Researcher: The target is a MerR family transcriptional regulator from Pseudomonadota: MQTDITLSFEEIVRIGQCRREWLLELIEEDIISIEGRPEQAQFSGFQLARVRRAARISRDFDAGIPALGLIMRLLDEVEELRKPRPQADAAETV

The starting nanobody, numbered sequentially along its chain, is: QWQLVESGGGLVQAGGSLRLSCTASGFTNDPIVVGWYRQTAGNEREWVAFIFIDGRLAYADSVEGRFTISRDNAKNTVYLQMNSLKPEDTAVYYCAAMRLDLVGGKVNVYWGQGTPVTVSS

Here is the predicted structure of the unmutated complex.
């Protein structure tokens, strides 16, 4: 995965195929966490992936920013809970 | 593989009630959110109600207090109880579900075929 890239606000908007105002709302609601002002912030590959996921969800599940925020947090939680754990039964196929 | 099937739509007089059902098949894990949308002719789909995997609910302002979303886990079915129906509720209602693919981490959205609801005055 390419997680060490650094992108500007404008590059996120362009690559993420989203509106500037919408991205600002994601930041304001802490769906995307940044330091300082959005127009001067640097975004990681992780943040780009979050913006792209949020954009896809918004297109498919247009439910407003508060619902989007909840969806994103629940996705994070489910991903953590469903990660494989050390096998209890060594004979089982994985 | 994953399929959503809506049912329960039809013709009803204003002030009446309908209960829509969205039954899932092929599920290997629970969806993050299941929701109802509606679409009127010439307009984009608009969300109506969501039920989240943790049980939280969300409603559009236009239906809050009149519509109730619920889930029957034993039947893999999500319901939309629509009360005090108005002519402006006339639309094709769609069920949608969002699922996280644990391999690769992709988020997928599945849609039903839609069930028409007509509310006559």
């Amino acid at each position: 995965m390419q997680t060490d890239i650094t992108l500007s606000f404008e590059e996120i908007v362009r690559i993420g195929q989203c509106r500037r105002e919408w991205l600002l709302e994601l930041i304001e609601e802490d769906i995307i966490s940044i330091e300082g002002r959005p127009e001067q912030a640097q975004f990681s590959g992780f943040q780009l992936a979050r913006v792209r996921r949020a954009a896809r969800i918004s297109r498919d599940f247009d439910a407003g920013i508060p619902a989007l925020g909840l969806i994103m947090r629940l996705l994070d939680e489910v991903e953590e809970l469903r990660k494989p754990r050390p096998q209890a039964d060594a004979a089982e196929t994985v | 593989q994953w399929q959503l099937v809506e049912s329960g739509g039809g013709l009803v007089q204003a002030g009446g009630s309908l209960r829509l059902s969205c039954t899932a098949s092929g599920f290997t894990n629970d969806p993050i959110v299941v929701g109802w949308y509606r679409q009127t002719a010439g307009n984009e789909r608009e969300w109506v109600a969501f039920i989240f995997i943790d049980g939280r609910l969300a409603y559009a302002d236009s239906v809050e207090g009149r519509f109730t979303i619920s889930r029957d886990n034993a039947k893999n079915t999500v319901y939309l109880q629509m009360n005090s129906l108005k002519p402006e509720d006339t639309a094709v209602y769609y069920c949608a579900a969002m699922r996280l693919d644990l391999v690769g981490g992709k988020v997928n959205v599945y849609w039903g075929q839609g069930t028409p609801v007509t509310v006559s005055s």

The structures and binding effects are predicted, not measured, and could be wrong.

Binder M98, in CDR3, rests against target I57, F61 and I71. Estimate whether M98L improves, impairs or maintains binding.

Modeller: It is predicted to improve binding greatly, so this design becomes the incumbent. L98 meets the same three residues, and binder V107 gains contact with target I57. Branched, less flexible leucine may fit this hydrophobic patch more snugly.

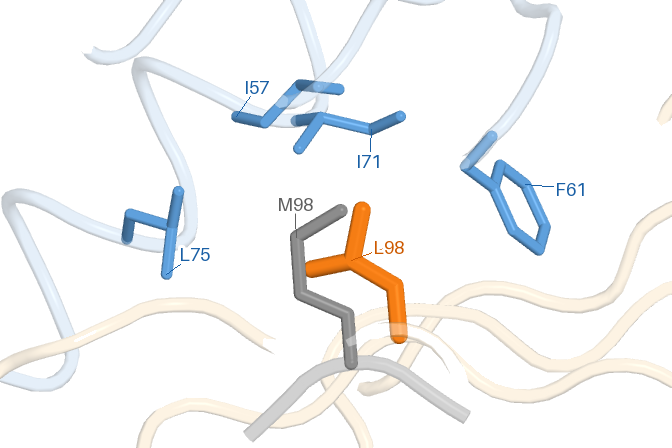
M98L is shown with the old side chain gray, the new one orange, and target I57, F61, I71 and L75 blue. Only one of the repeated predictions is pictured each time, with dashes for its possible hydrogen bonds; the text goes by what most predictions agree on, which may be fewer bonds.

Researcher: L98A changes that same leucine, which touches target I57, F61 and I71. Describe the consequence.

Modeller: Decline, predicted to be large. No reliable pose emerges, presumably because alanine is too small to fill the space that leucine or methionine occupies. L98 stays.

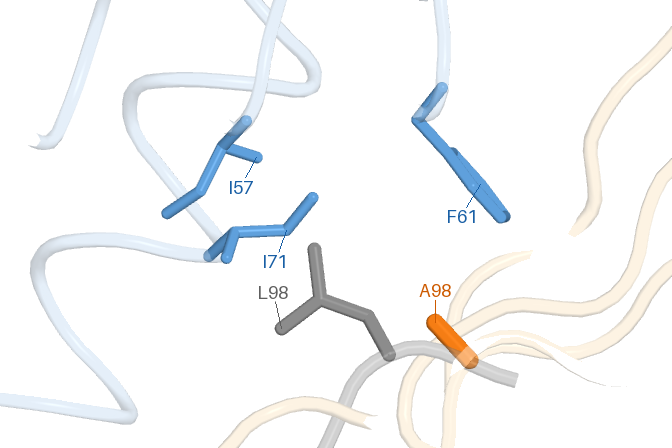
L98A is shown with target I57, F61 and I71.

Researcher: Binder R56, in CDR2, touches target L70 and lies near target R73. Does R56T hold the target more firmly than the incumbent does?

Modeller: Yes, more firmly in the prediction, and the mutation is carried forward. T56 still touches L70, so the gain probably comes from removing repulsion between two positive charges.

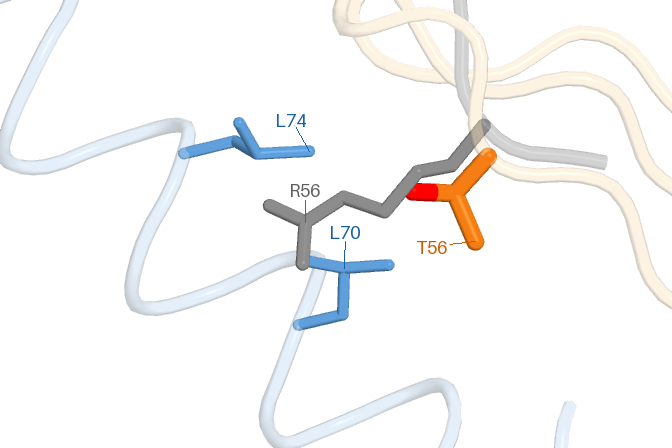
Binder R56T is shown with target L70 and L74.

Researcher: Binder L100, in CDR3, lies against target L75, V78 and E79. Identify the impact of L100W.

Modeller: Computed binding strength falls sharply, so L100 stays. Tryptophan trades target L75 for R82, and the pose shifts. Binder I32 loses target V78, and binder G105 loses its backbone hydrogen bond to target R53. The bulky ring seems to displace the surrounding interface.

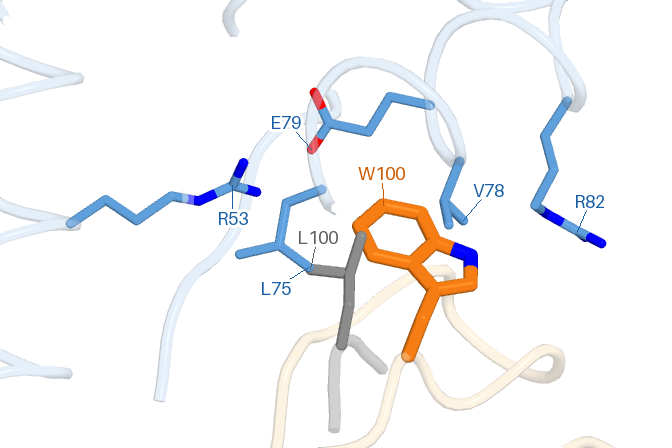
L100W is shown with target R53, L75, V78, E79 and R82.

Researcher: Binder I32, in CDR1, contacts target I71, L74, L75 and V78. Will I32L engage the target more strongly?

Modeller: No, far less strongly by prediction, and I32 is retained. Leucine reaches only L75. The two side chains are equal in size, so branching close to the backbone appears to suit this helical surface.

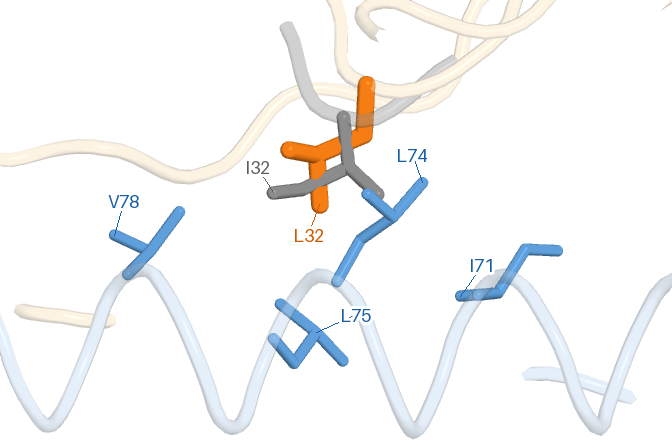
I32L is shown with target I71, L74, L75 and V78.

Researcher: Binder V107, in CDR3, sits against target I57 and L75. Is V107Q likely to improve, impair or maintain binding?

Modeller: It is expected to impair binding severely, so valine remains. There is no dependable pose to inspect, but burying a polar amide against two hydrophobic side chains is plausibly costly.

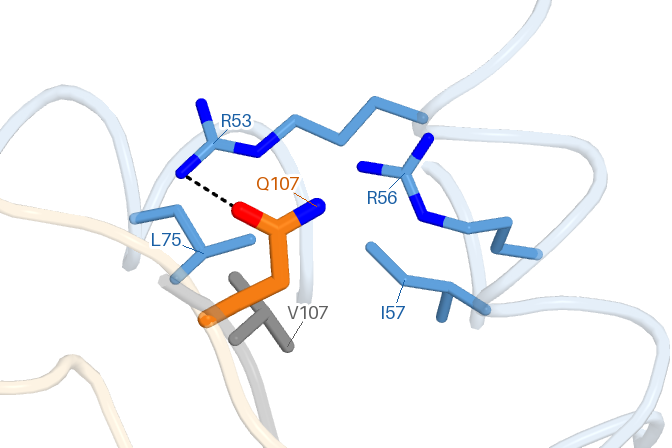
V107Q is shown with target R53, R56, I57 and L75.

Researcher: Binder G35, in CDR1, only grazes target F61. What verdict describes the consequence of G35Y?

Modeller: Decline, and the predicted drop is steep. The design has no convincing bound pose, and G35 stays. There is probably no room for a ring so near target F61.

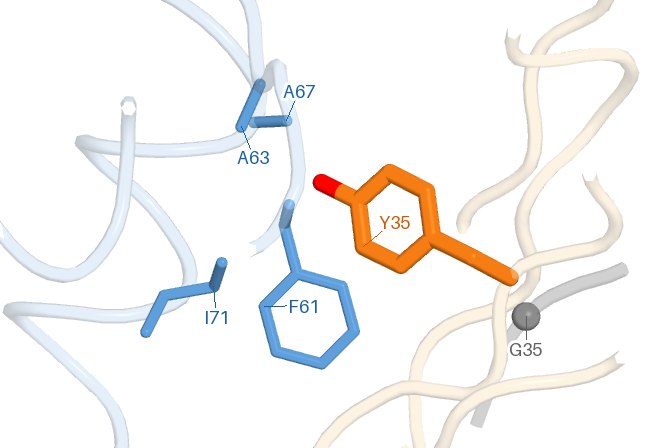
G35Y is shown with target F61, A63, A67 and I71.

Researcher: Binder F50, in CDR2, meets target F61, A63 and A67. Does F50Y leave the target more firmly bound?

Modeller: Yes, modelled binding is firmer, making this the incumbent. Y50 keeps F61 and A67 but leaves A63. In the binder's framework, Y37 shifts its packing from target F61 to D62, and R45 forms a salt bridge with that aspartate. Binder V107 also gains target R53. The benefit may come from these adjustments, since no hydrogen bond to the target is evident for the added hydroxyl.

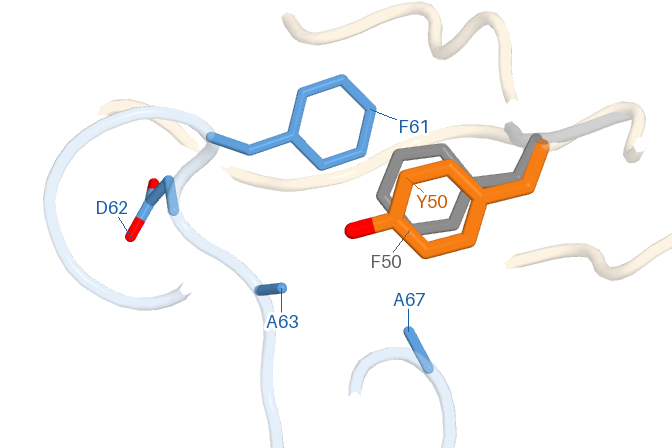
F50Y is shown with target F61, D62, A63 and A67.

Researcher: Binder G105, in CDR3, makes a backbone hydrogen bond to target R53. What is the impact of G105A?

Modeller: Predicted binding strength is essentially unaffected, and G105 stays. The bond survives, as it needs no binder side chain. Binder V107 loses target R53 at little apparent cost.

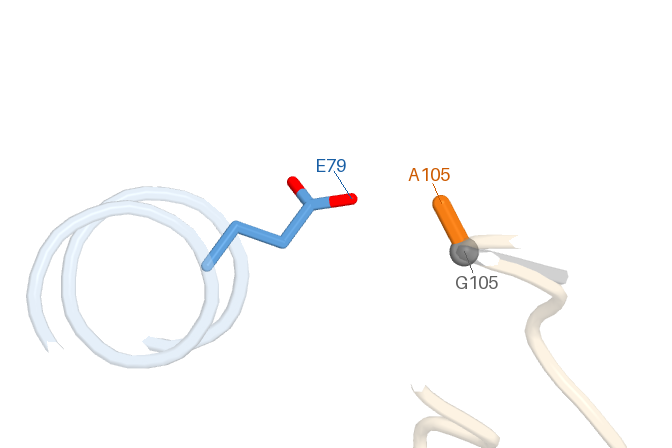
G105A is shown with target E79.

Researcher: Binder A58, in CDR2, has no consistent contact with the target. Will A58M engage it more strongly?

Modeller: No, about as strongly in the prediction, so A58 remains. Methionine reaches target A67 and L70, and the contacts do not explain why this brings no gain.

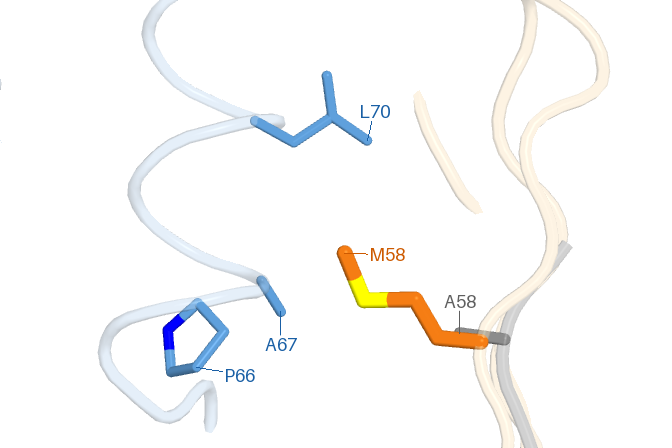
A58M is shown with target P66, A67 and L70.

Researcher: Binder F52, in CDR2, covers target A67, L70 and L74. Estimate how F52L affects binding.

Modeller: It is predicted to impair binding, so F52 stays. Leucine keeps L70 and L74 but loses A67. Binder I32 and T56 lose target I71 and L70 respectively, and binder R45 loses its salt bridge. The broad ring may help seat these other contacts.

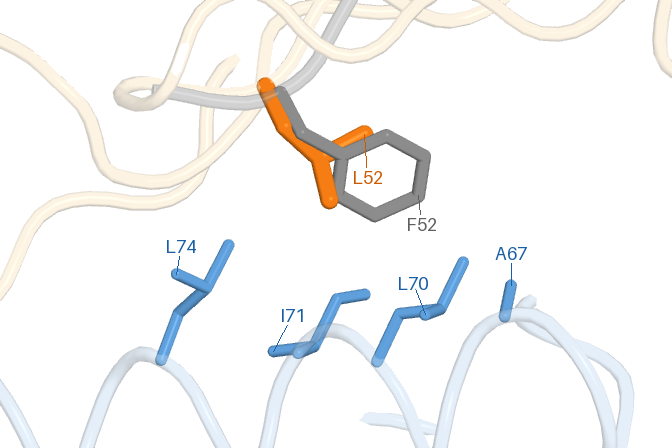
F52L is shown with target A67, L70, I71 and L74.

Researcher: Binder A96, in CDR3, touches target F61. Sum up A96W.

Modeller: Decline, computed to be large, with no trustworthy pose. A96 is kept. As at binder position 35, a big ring probably takes space that target F61 needs.

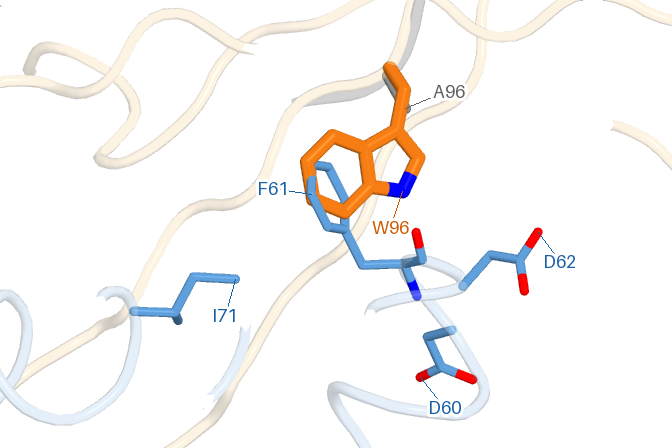
A96W is laid onto the earlier design's pose, with target D60, F61, D62 and I71.

Researcher: Binder L102, in CDR3, leans on target R82. Is the target held more firmly with L102W?

Modeller: No, about as firmly by prediction, and L102 stays. Tryptophan keeps that contact and adds a backbone hydrogen bond to R82, while binder V107 loses target R53. These changes may offset each other.

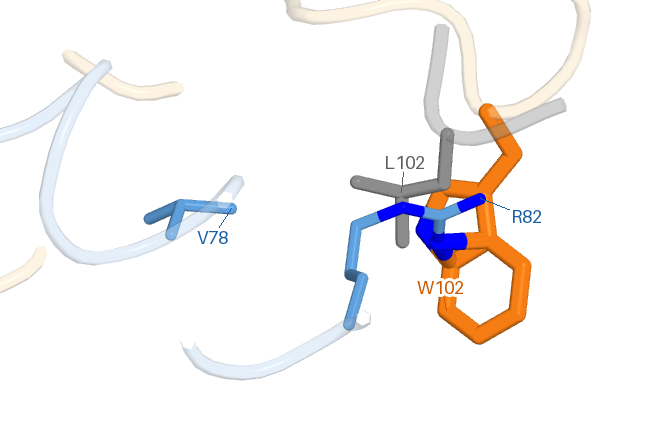
L102W is shown with target V78 and R82.

Researcher: Binder V107 now contacts target R53, I57 and L75. Identify the impact of V107Y.

Modeller: Modelled binding strength decreases, so V107 remains. Tyrosine keeps R53 and I57 and both touches and hydrogen bonds to target R56, but loses L75. Binder I32 and L98 also lose target I71. Together with V107Q, this suggests that compact hydrophobic packing matters more here than an added polar bond.

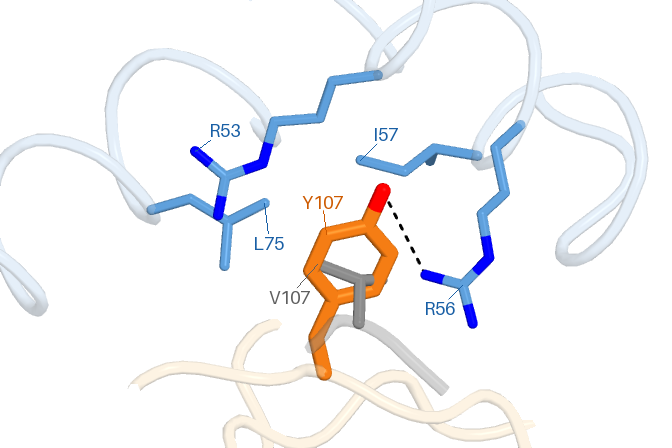
V107Y is shown with target R53, R56, I57 and L75.

Researcher: Binder I53, in CDR2, touches target L74. Will I53V let the binder engage more strongly?

Modeller: No, it is expected to engage about as strongly, and I53 stays. Valine still reaches L74, so the extra carbon seems dispensable.

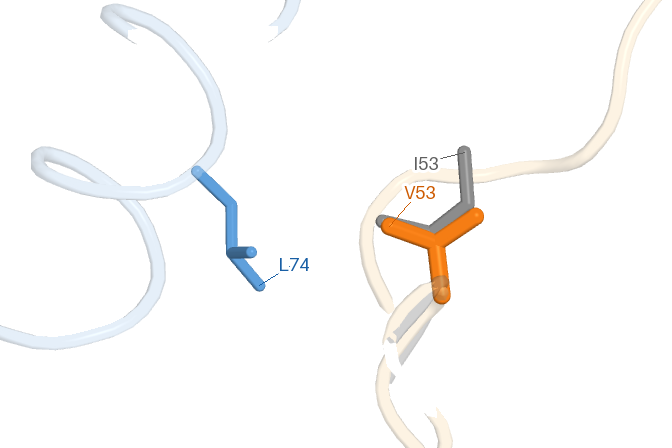
I53V is shown with target L74.

Researcher: Binder D54, in CDR2, also rests on target L74. Does D54M improve, impair or maintain binding?

Modeller: It impairs predicted binding, so D54 is kept. Methionine only brushes L74, and binder I32 loses target I71. Although methionine is more hydrophobic, aspartate may better support the loop's shape.

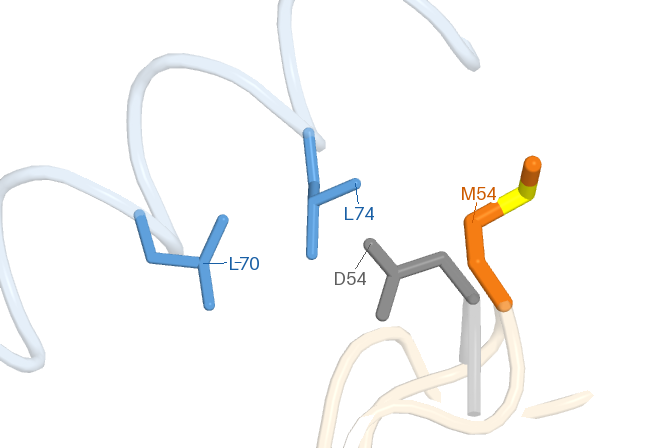
D54M is shown with target L70 and L74.

Researcher: Which design ranks best overall?

Modeller: M98L/R56T/F50Y, which has a confidently modelled interface and is predicted to bind far better than the start. Its sequence is: QWQLVESGGGLVQAGGSLRLSCTASGFTNDPIVVGWYRQTAGNEREWVAYIFIDGTLAYADSVEGRFTISRDNAKNTVYLQMNSLKPEDTAVYYCAALRLDLVGGKVNVYWGQGTPVTVSS

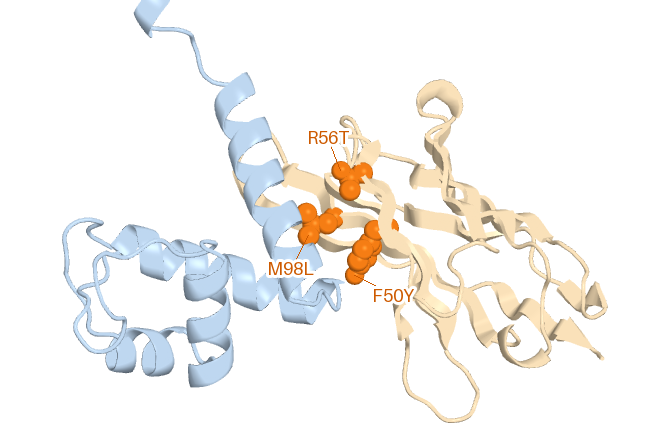
The whole final complex is shown with the target pale blue, the binder pale orange, and the side chains changed by M98L/R56T/F50Y as orange spheres.

Researcher: What does this target want from a binder?

Modeller: The predictions favor closely fitted hydrophobic side chains against the target's helical residues I57, F61, L70, I71, L74, L75 and V78. On the binder, that means leucine at 98 and 100, isoleucine at 32, valine at 107 and phenylalanine at 52, with small residues at 35 and 96 beside target F61.

They also favor neutral threonine over arginine at binder position 56, and tyrosine at 50, which comes with a salt bridge from binder R45 to target D62. Binder positions 53, 58, 102 and 105 tolerate the mutations tried without benefiting.

They argue against bulky rings at binder positions 35, 96, 100 and 107, a polar amide at 107, alanine at 98, leucine at 32 or 52, and methionine at 54. Preserving the fit of the hydrophobic core appears to matter more than adding contacts around it.